# Shaping a nanobody against an HTH HARE-type domain

A phenylalanine on a helix sits at the center of the site this nanobody is modelled to cover, with a tyrosine, an arginine, aliphatic residues and amide side chains around it. The target is an HTH HARE-type domain-containing protein from Bacteroidota.

Target sequence: MVEKREYVKRLGVFLHQNGTTMSITELADHLKRNHFKTDSGADYEGGRGTYGFISTTYDWLVAQGQQAEADSVAKAFTKPDGSYAY

Starting nanobody: QVQLVESGGGSVQAGGSLRLSCAASGSLNADYTMGWYRQAPGKQRELVAAISDLGIIAYADFVKGRFTISRDNAKNTVYLQMNSLKPEDTAVYYCKAMDLRLVLGREAPVYWGQGTQVTVSS

Predicted starting complex, target first:
């Protein structure tokens, strides 16, 4: 199984390269369908935990020296109003 | 080097169906994302559908529900099933491949096919 931050990196890069986005609700559903859990073992929901996971993934990618990938993740996910979730 | 060979284009009446195929040959690894873009005369090339090596799928809003992308990894081939075709779907359809591991802020190689014409008329 692919580690969850690596998965969201690859998802975000894929979305950005193809000029599209995924809403926070869609991301939470996508993570649930692929059996990813929060650190406490809960399912992701379309709220604070999913926003936090995007932020954590961004910070992890920057720490890895992968700034371009981090920027793609920041631009791949949207709030209900259509603005970026990061 | 990767070469992309497209097939399945042609002319069809509105409401009809076509199935596009794109076979990749050469030094393609399993990590390639593949997809379909289209360009009508006087317009910019635009995404139709894409599929990642993990099976993640993206559709452009204008084709969602009518087209289905699929991938046969054993054949390094991507398909686009196009149903309920409309005259506005008339365009040259291009196959694209890109290695995700080479991406972002860099000019990673993007491979394009030569394009296949799709014409939808009455």

Residues are numbered sequentially along each chain, not by an antibody scheme. The central phenylalanine is target F14, and at the start binder residues T33, A50, S52, I56 and A58 surround it. Binder D53 forms a salt bridge with target R10, while binder Y37 hydrogen-bonds to target N18.

All structures and outcomes here come from comparing computer predictions of the interface, not from measurement. Each trial edits the best binder so far, called the parent.

## 1. M98->R

The edit M98->R in CDR3 leaves predicted affinity about the same. Arginine lies against target Q17 as methionine does, so its long stem may do a similar job. New contacts from binder L100 to target R10 and binder L102 to target A68 bring no net benefit, and the parent keeps M98.

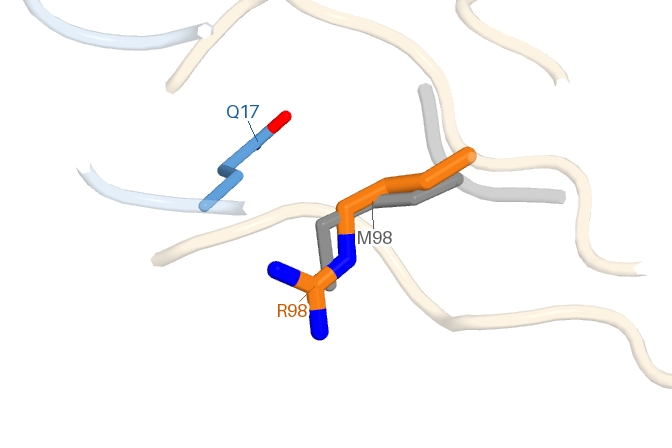
M98->R is shown beside target Q17, with the old side chain gray, the new one orange and the target blue. The close-ups each come from a single predicted structure, whose polar contacts are dashed; the text counts only contacts that most of the models share.

## 2. A58->L

With A58->L in CDR2, the modelled interaction is essentially unchanged. Leucine extends beyond target F14 to N18 and T20, but binder L54 loses touch with target R10. The gain and loss may offset each other, and the edit is dropped.

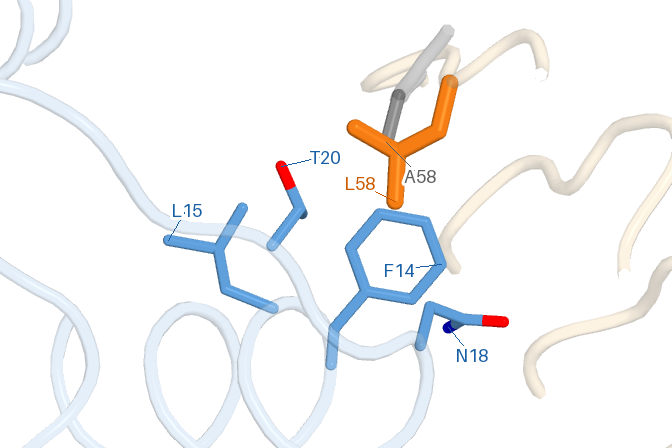
A58->L is shown with target F14, L15, N18 and T20.

## 3. L54->M, I56->F, I57->T and A58->V

The CDR2 combination of L54->M, I56->F, I57->T and A58->V is predicted to bind better. F56 keeps the isoleucine's contacts with target Y7, L11 and F14 and adds R10 and H30. V58 reaches target N18 and T20 as well as F14. M54 takes over the contacts with target Y7 and R10, and position 57 still only grazes target F14.

Broader packing, plausibly from an aromatic ring that suits this partly aromatic patch, seems to outweigh the loss of contact between binder framework residues Y37 and L47 and target N18. No single edit can be credited, and all four enter the new parent.

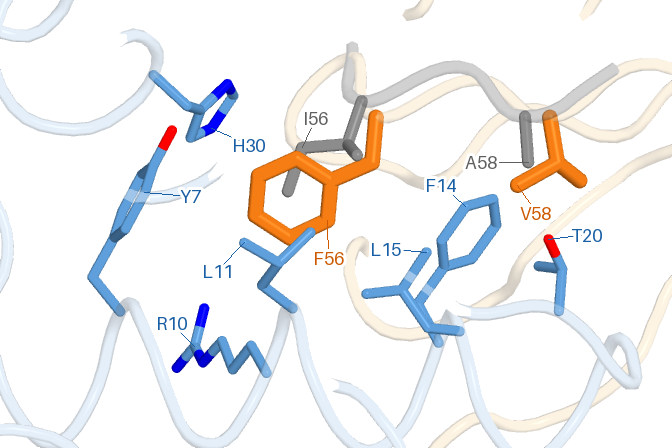
I56->F and A58->V are shown among target Y7, R10, L11, F14, T20 and H30.

## 4. L28->I, A30->S, M54->L and D99->S

Together, L28->I, A30->S, M54->L and D99->S are level with the parent by the score. The CDR1 positions 28 and 30 have no lasting contact with the target, and leucine at 54 meets target Y7 and R10 just as methionine does. In CDR3, S99 gains a backbone hydrogen bond to target Q17 with no evident net gain. None of the edits is kept.

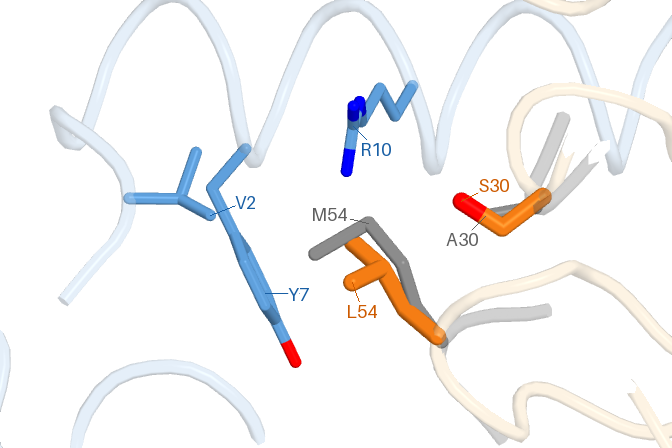
M54->L and A30->S are shown with target V2, Y7 and R10.

## 5. L102->V

Shortening a CDR3 side chain through L102->V makes no real difference to predicted affinity. Neither residue settles against the target, which probably explains the tolerance, although binder V58 loses its contact with target N18. The parent stands.

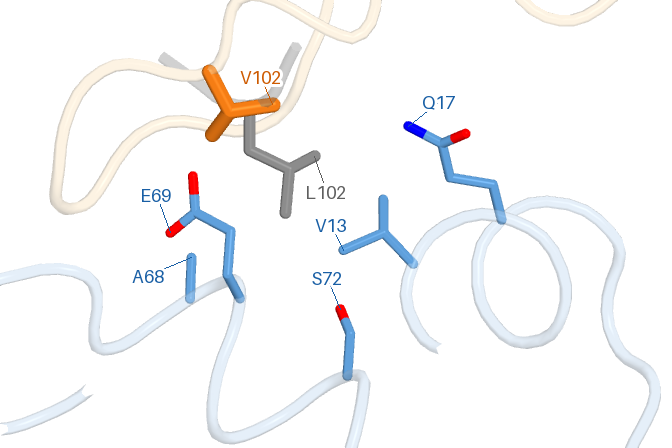
L102->V is shown with target V13, Q17, A68, E69 and S72.

## 6. T33->E, F56->K, M98->F and L100->F

When T33->E, F56->K, M98->F and L100->F are made across the three CDRs, the modelled interaction gets far weaker. The variant cannot be placed reliably on the target, so its contacts are unknown. In the parent, T33 and F56 both lie against target F14, and burying charges beside that ring is a likely cost. The bulkier CDR3 residues could also contribute, and the whole set is discarded.

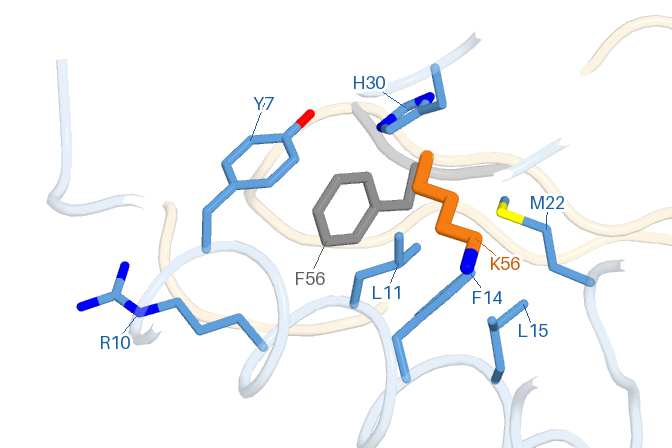
F56->K is overlaid on the parent's pose, among target Y7, R10, L11, F14 and H30.

## 7. D53->Y

Predicted affinity is lower after D53->Y in CDR2. The aspartate only brushes target R10 in this parent, and the variant has no dependable binding geometry, so the contacts do not explain the drop. One possibility is that a negative charge near the arginine helps even without close contact. D53 stays.

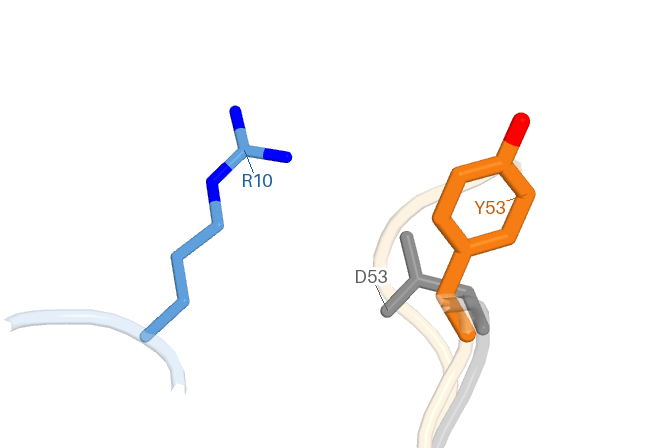
D53->Y is overlaid on the parent's pose, near target R10.

## 8. T33->S

The CDR1 edit T33->S is predicted to stabilize the complex greatly. Serine stays against target F14 and gains a hydrogen bond to target N18, while binder V58 gives up its contact with that asparagine. Threonine also has a hydroxyl, so the likely difference is room: without the methyl group, the hydroxyl may be free to approach the amide. This variant becomes the parent.

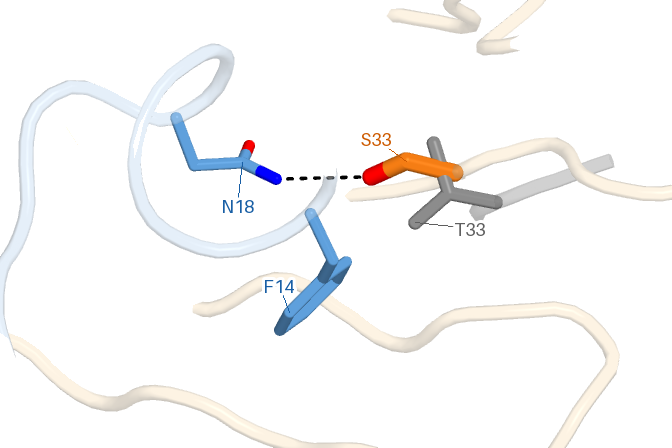
T33->S is shown with target F14 and N18.

## 9. S33->I

At the same position, S33->I is far inferior by the score. Isoleucine still touches target F14 but cannot make the side-chain hydrogen bond to N18. Binder L100 also loses target F14 and Q17, although binder V58 regains target N18. The order of serine, threonine and isoleucine is most simply read as a preference for a small, unbranched polar residue over either branched one. S33 is retained.

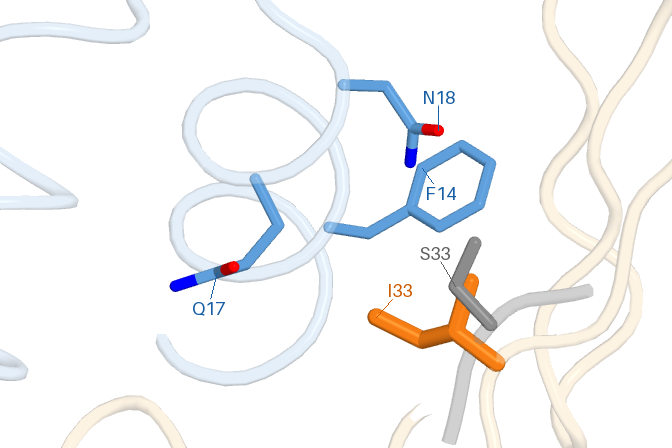
S33->I is shown with target F14, Q17 and N18.

## 10. A50->M, D53->Y, F56->G and L102->F

A variant carrying A50->M, D53->Y, F56->G and L102->F is predicted to bind much worse, and it sits differently on the target. Position 50 moves from target F14 to T20, and Y53 skims target E26. G56 holds none of the ring's contacts with target Y7, R10, L11 and F14. F102 lacks those that L102 makes in this parent with target V13, A68 and E69.

Removing a large side chain beside target F14 while enlarging a small one may spoil the fit, though the effects cannot be separated. The parent is unchanged.

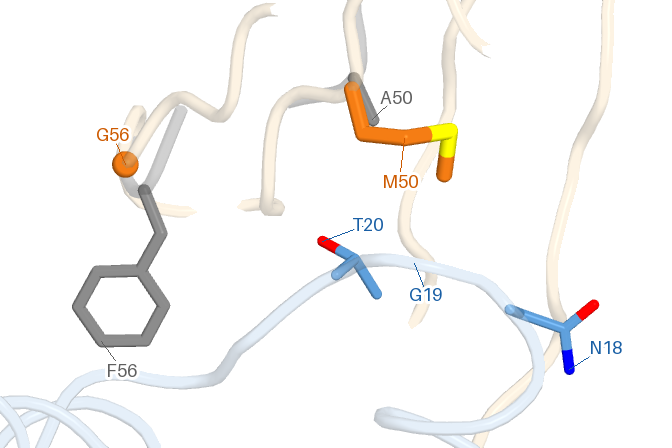
F56->G and A50->M are shown with target N18, G19 and T20, with the parent laid onto the variant's pose.

## 11. A108->V

The modelled interaction gets stronger with A108->V in CDR3. Alanine hardly reaches target Q17, whereas valine rests against it. Glutamine has a polar tip but a nonpolar stem, and the added methyl groups plausibly fill a gap alongside it. V108 is carried forward.

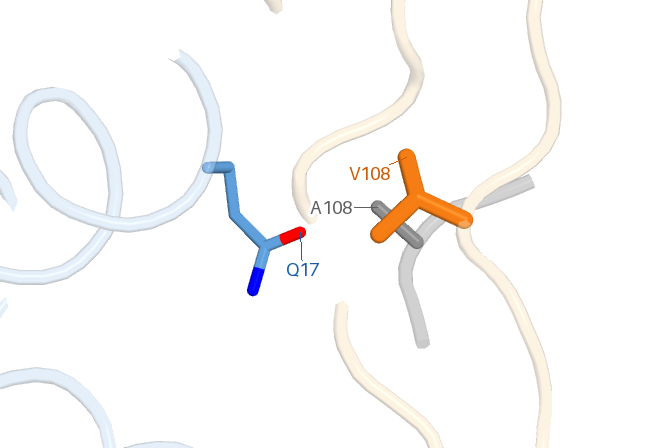
A108->V is shown beside target Q17.

## 12. M98->E

Introducing an acid with M98->E is predicted to destabilize the complex severely. In this parent, methionine touches target Q17 and N18. Glutamate keeps only the glutamine, and binder V108 loses its contact there. Arginine is tolerated in trial 1, on an earlier parent, so the trouble may be negative charge or a shorter nonpolar stem rather than charge in general. M98 remains.

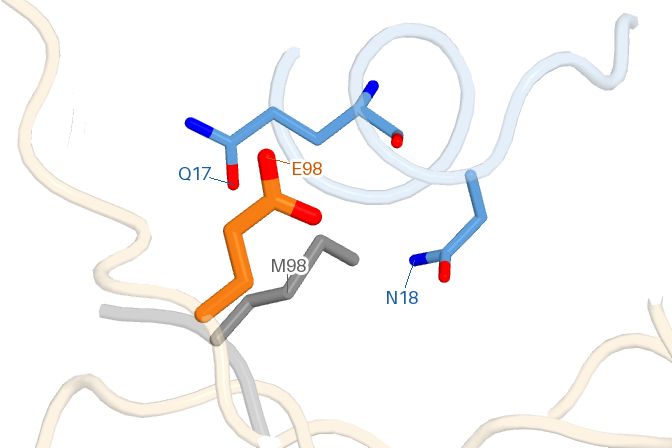
M98->E is shown with target Q17 and N18.

## 13. V108->I

After V108->I, predicted affinity is much lower. The larger residue makes only glancing contact with target Q17, and the binder shifts. Binder S33 loses its hydrogen bond to target N18, and binder F56 trades target Y7 and R10 for M22. New hydrogen bonds from binder Y37 to target N18 and from binder K96 to the target Q17 backbone do not compensate. Alanine seems too small here and isoleucine too large, so the parent keeps valine.

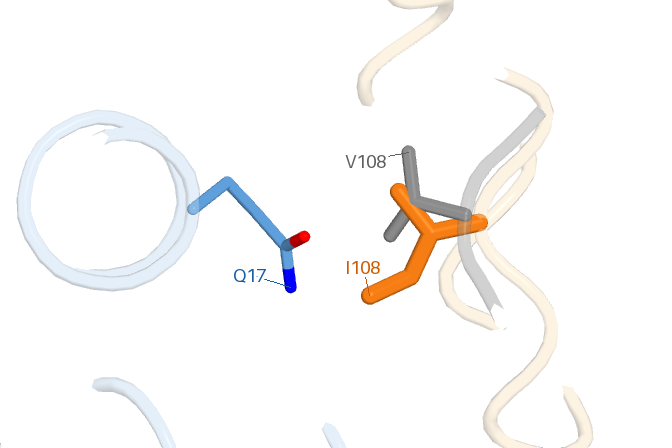
V108->I is shown beside target Q17.

## 14. L102->I

The edit L102->I is inferior by the score. Leucine has no persistent target contact in this parent, while isoleucine nestles against target V13, A68 and E69. These contacts do not account for the result, a reminder that touching more of the target need not improve a design. The edit is set aside.

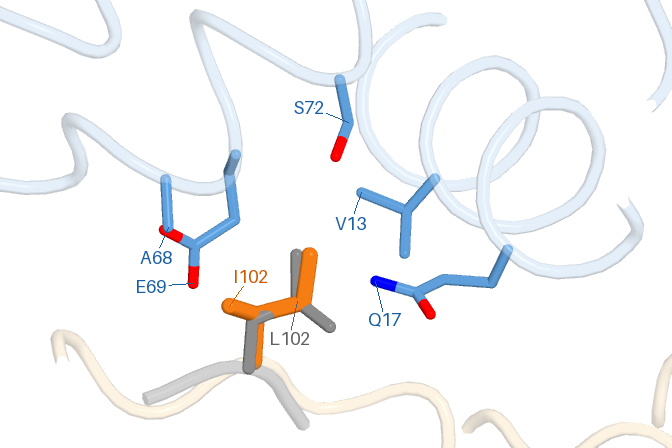
L102->I is shown with target V13, Q17, A68, E69 and S72.

## 15. F56->A

With F56->A, the modelled interaction gets much weaker. The ring spans target Y7, R10, L11, F14 and H30, whereas alanine only grazes L11, F14 and H30. The losses spread: binder S33 loses its hydrogen bond to target N18, binder M54 trades target R10 for V2, and binder L100 leaves target Q17. The hydrogen bonds from binder Y37 and K96 appear again without rescuing the design. The ring seems to anchor the surrounding interface, and it stays.

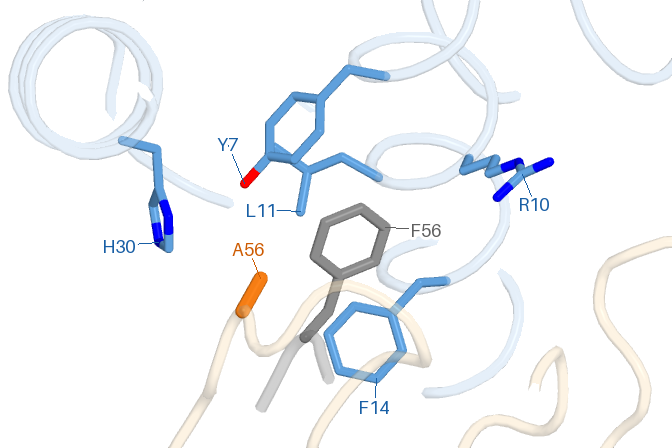
F56->A is shown among target Y7, R10, L11, F14 and H30.

## 16. L100->D

The CDR3 variant L100->D is predicted to bind far worse. Aspartate forms a salt bridge with target R10, but at the expense of leucine's packing against target V13, F14 and Q17. Binder R101 also meets target R10, binder Y37 replaces S33 as the hydrogen-bond partner of target N18, and binder V108 loses target Q17. An ion pair is apparently a poor exchange for nonpolar cover on this helix, so L100 is kept.

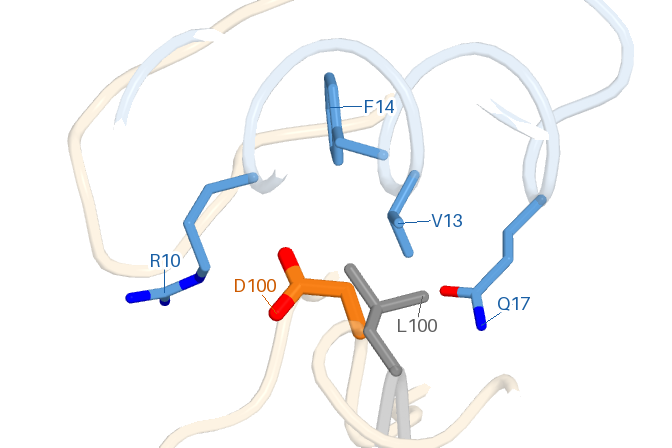
L100->D is shown with target R10, V13, F14 and Q17.

## 17. A50->L

Enlarging a CDR2 residue through A50->L lowers predicted affinity sharply. Leucine keeps target F14 and adds N18, and binder K96 gains a hydrogen bond to that asparagine, but binder V108 parts from target Q17. The extra bulk may crowd a closely fitted region, and the parent retains A50.

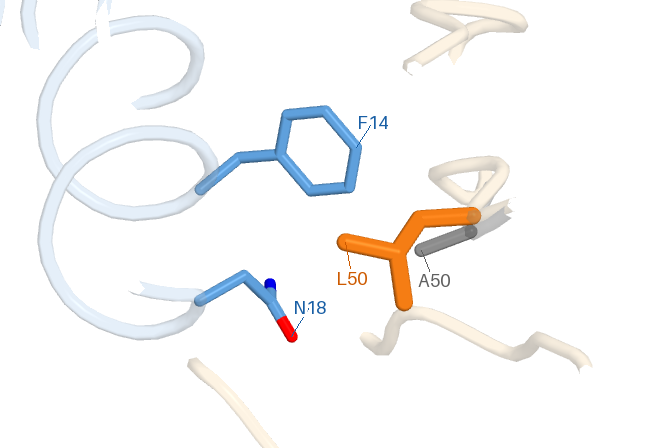
A50->L is shown with target F14 and N18.

## The resulting design

The best design is the one from trial 11, carrying T33->S, L54->M, I56->F, I57->T, A58->V and A108->V. It is predicted to bind far better than the start, and its interface is modelled with confidence.

Final sequence: QVQLVESGGGSVQAGGSLRLSCAASGSLNADYSMGWYRQAPGKQRELVAAISDMGFTVYADFVKGRFTISRDNAKNTVYLQMNSLKPEDTAVYYCKAMDLRLVLGREVPVYWGQGTQVTVSS

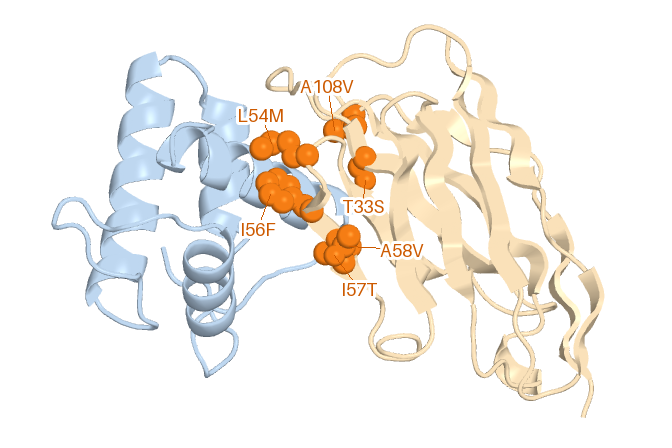
The whole final complex is shown with the target pale blue, the binder pale orange and the side chains that differ from the start as orange spheres.

## What this target wants from a binder

The predictions favor a close, mostly nonpolar fit around target F14. On the binder, that means an aromatic ring at 56, a leucine at 100 and a small residue at 50, with S52 and V58 completing the enclosure. They also favor serine at 33, which touches the target ring while hydrogen-bonding to target N18. Beside target Q17, valine is the preferred size at binder position 108, and a long side chain such as methionine suits 98. Near target Y7 and R10, methionine or leucine appears to serve at binder position 54, while aspartate at 53 supplies a salt bridge to the arginine.

The predictions disfavor branching at binder position 33, extra bulk at 50, isoleucine at 102 or 108, tyrosine at 53, loss of the ring at 56, and acids at 98 or 100. New hydrogen bonds or salt bridges are not expected to help when they displace the packing around target F14 and Q17 or the serine's bond to target N18.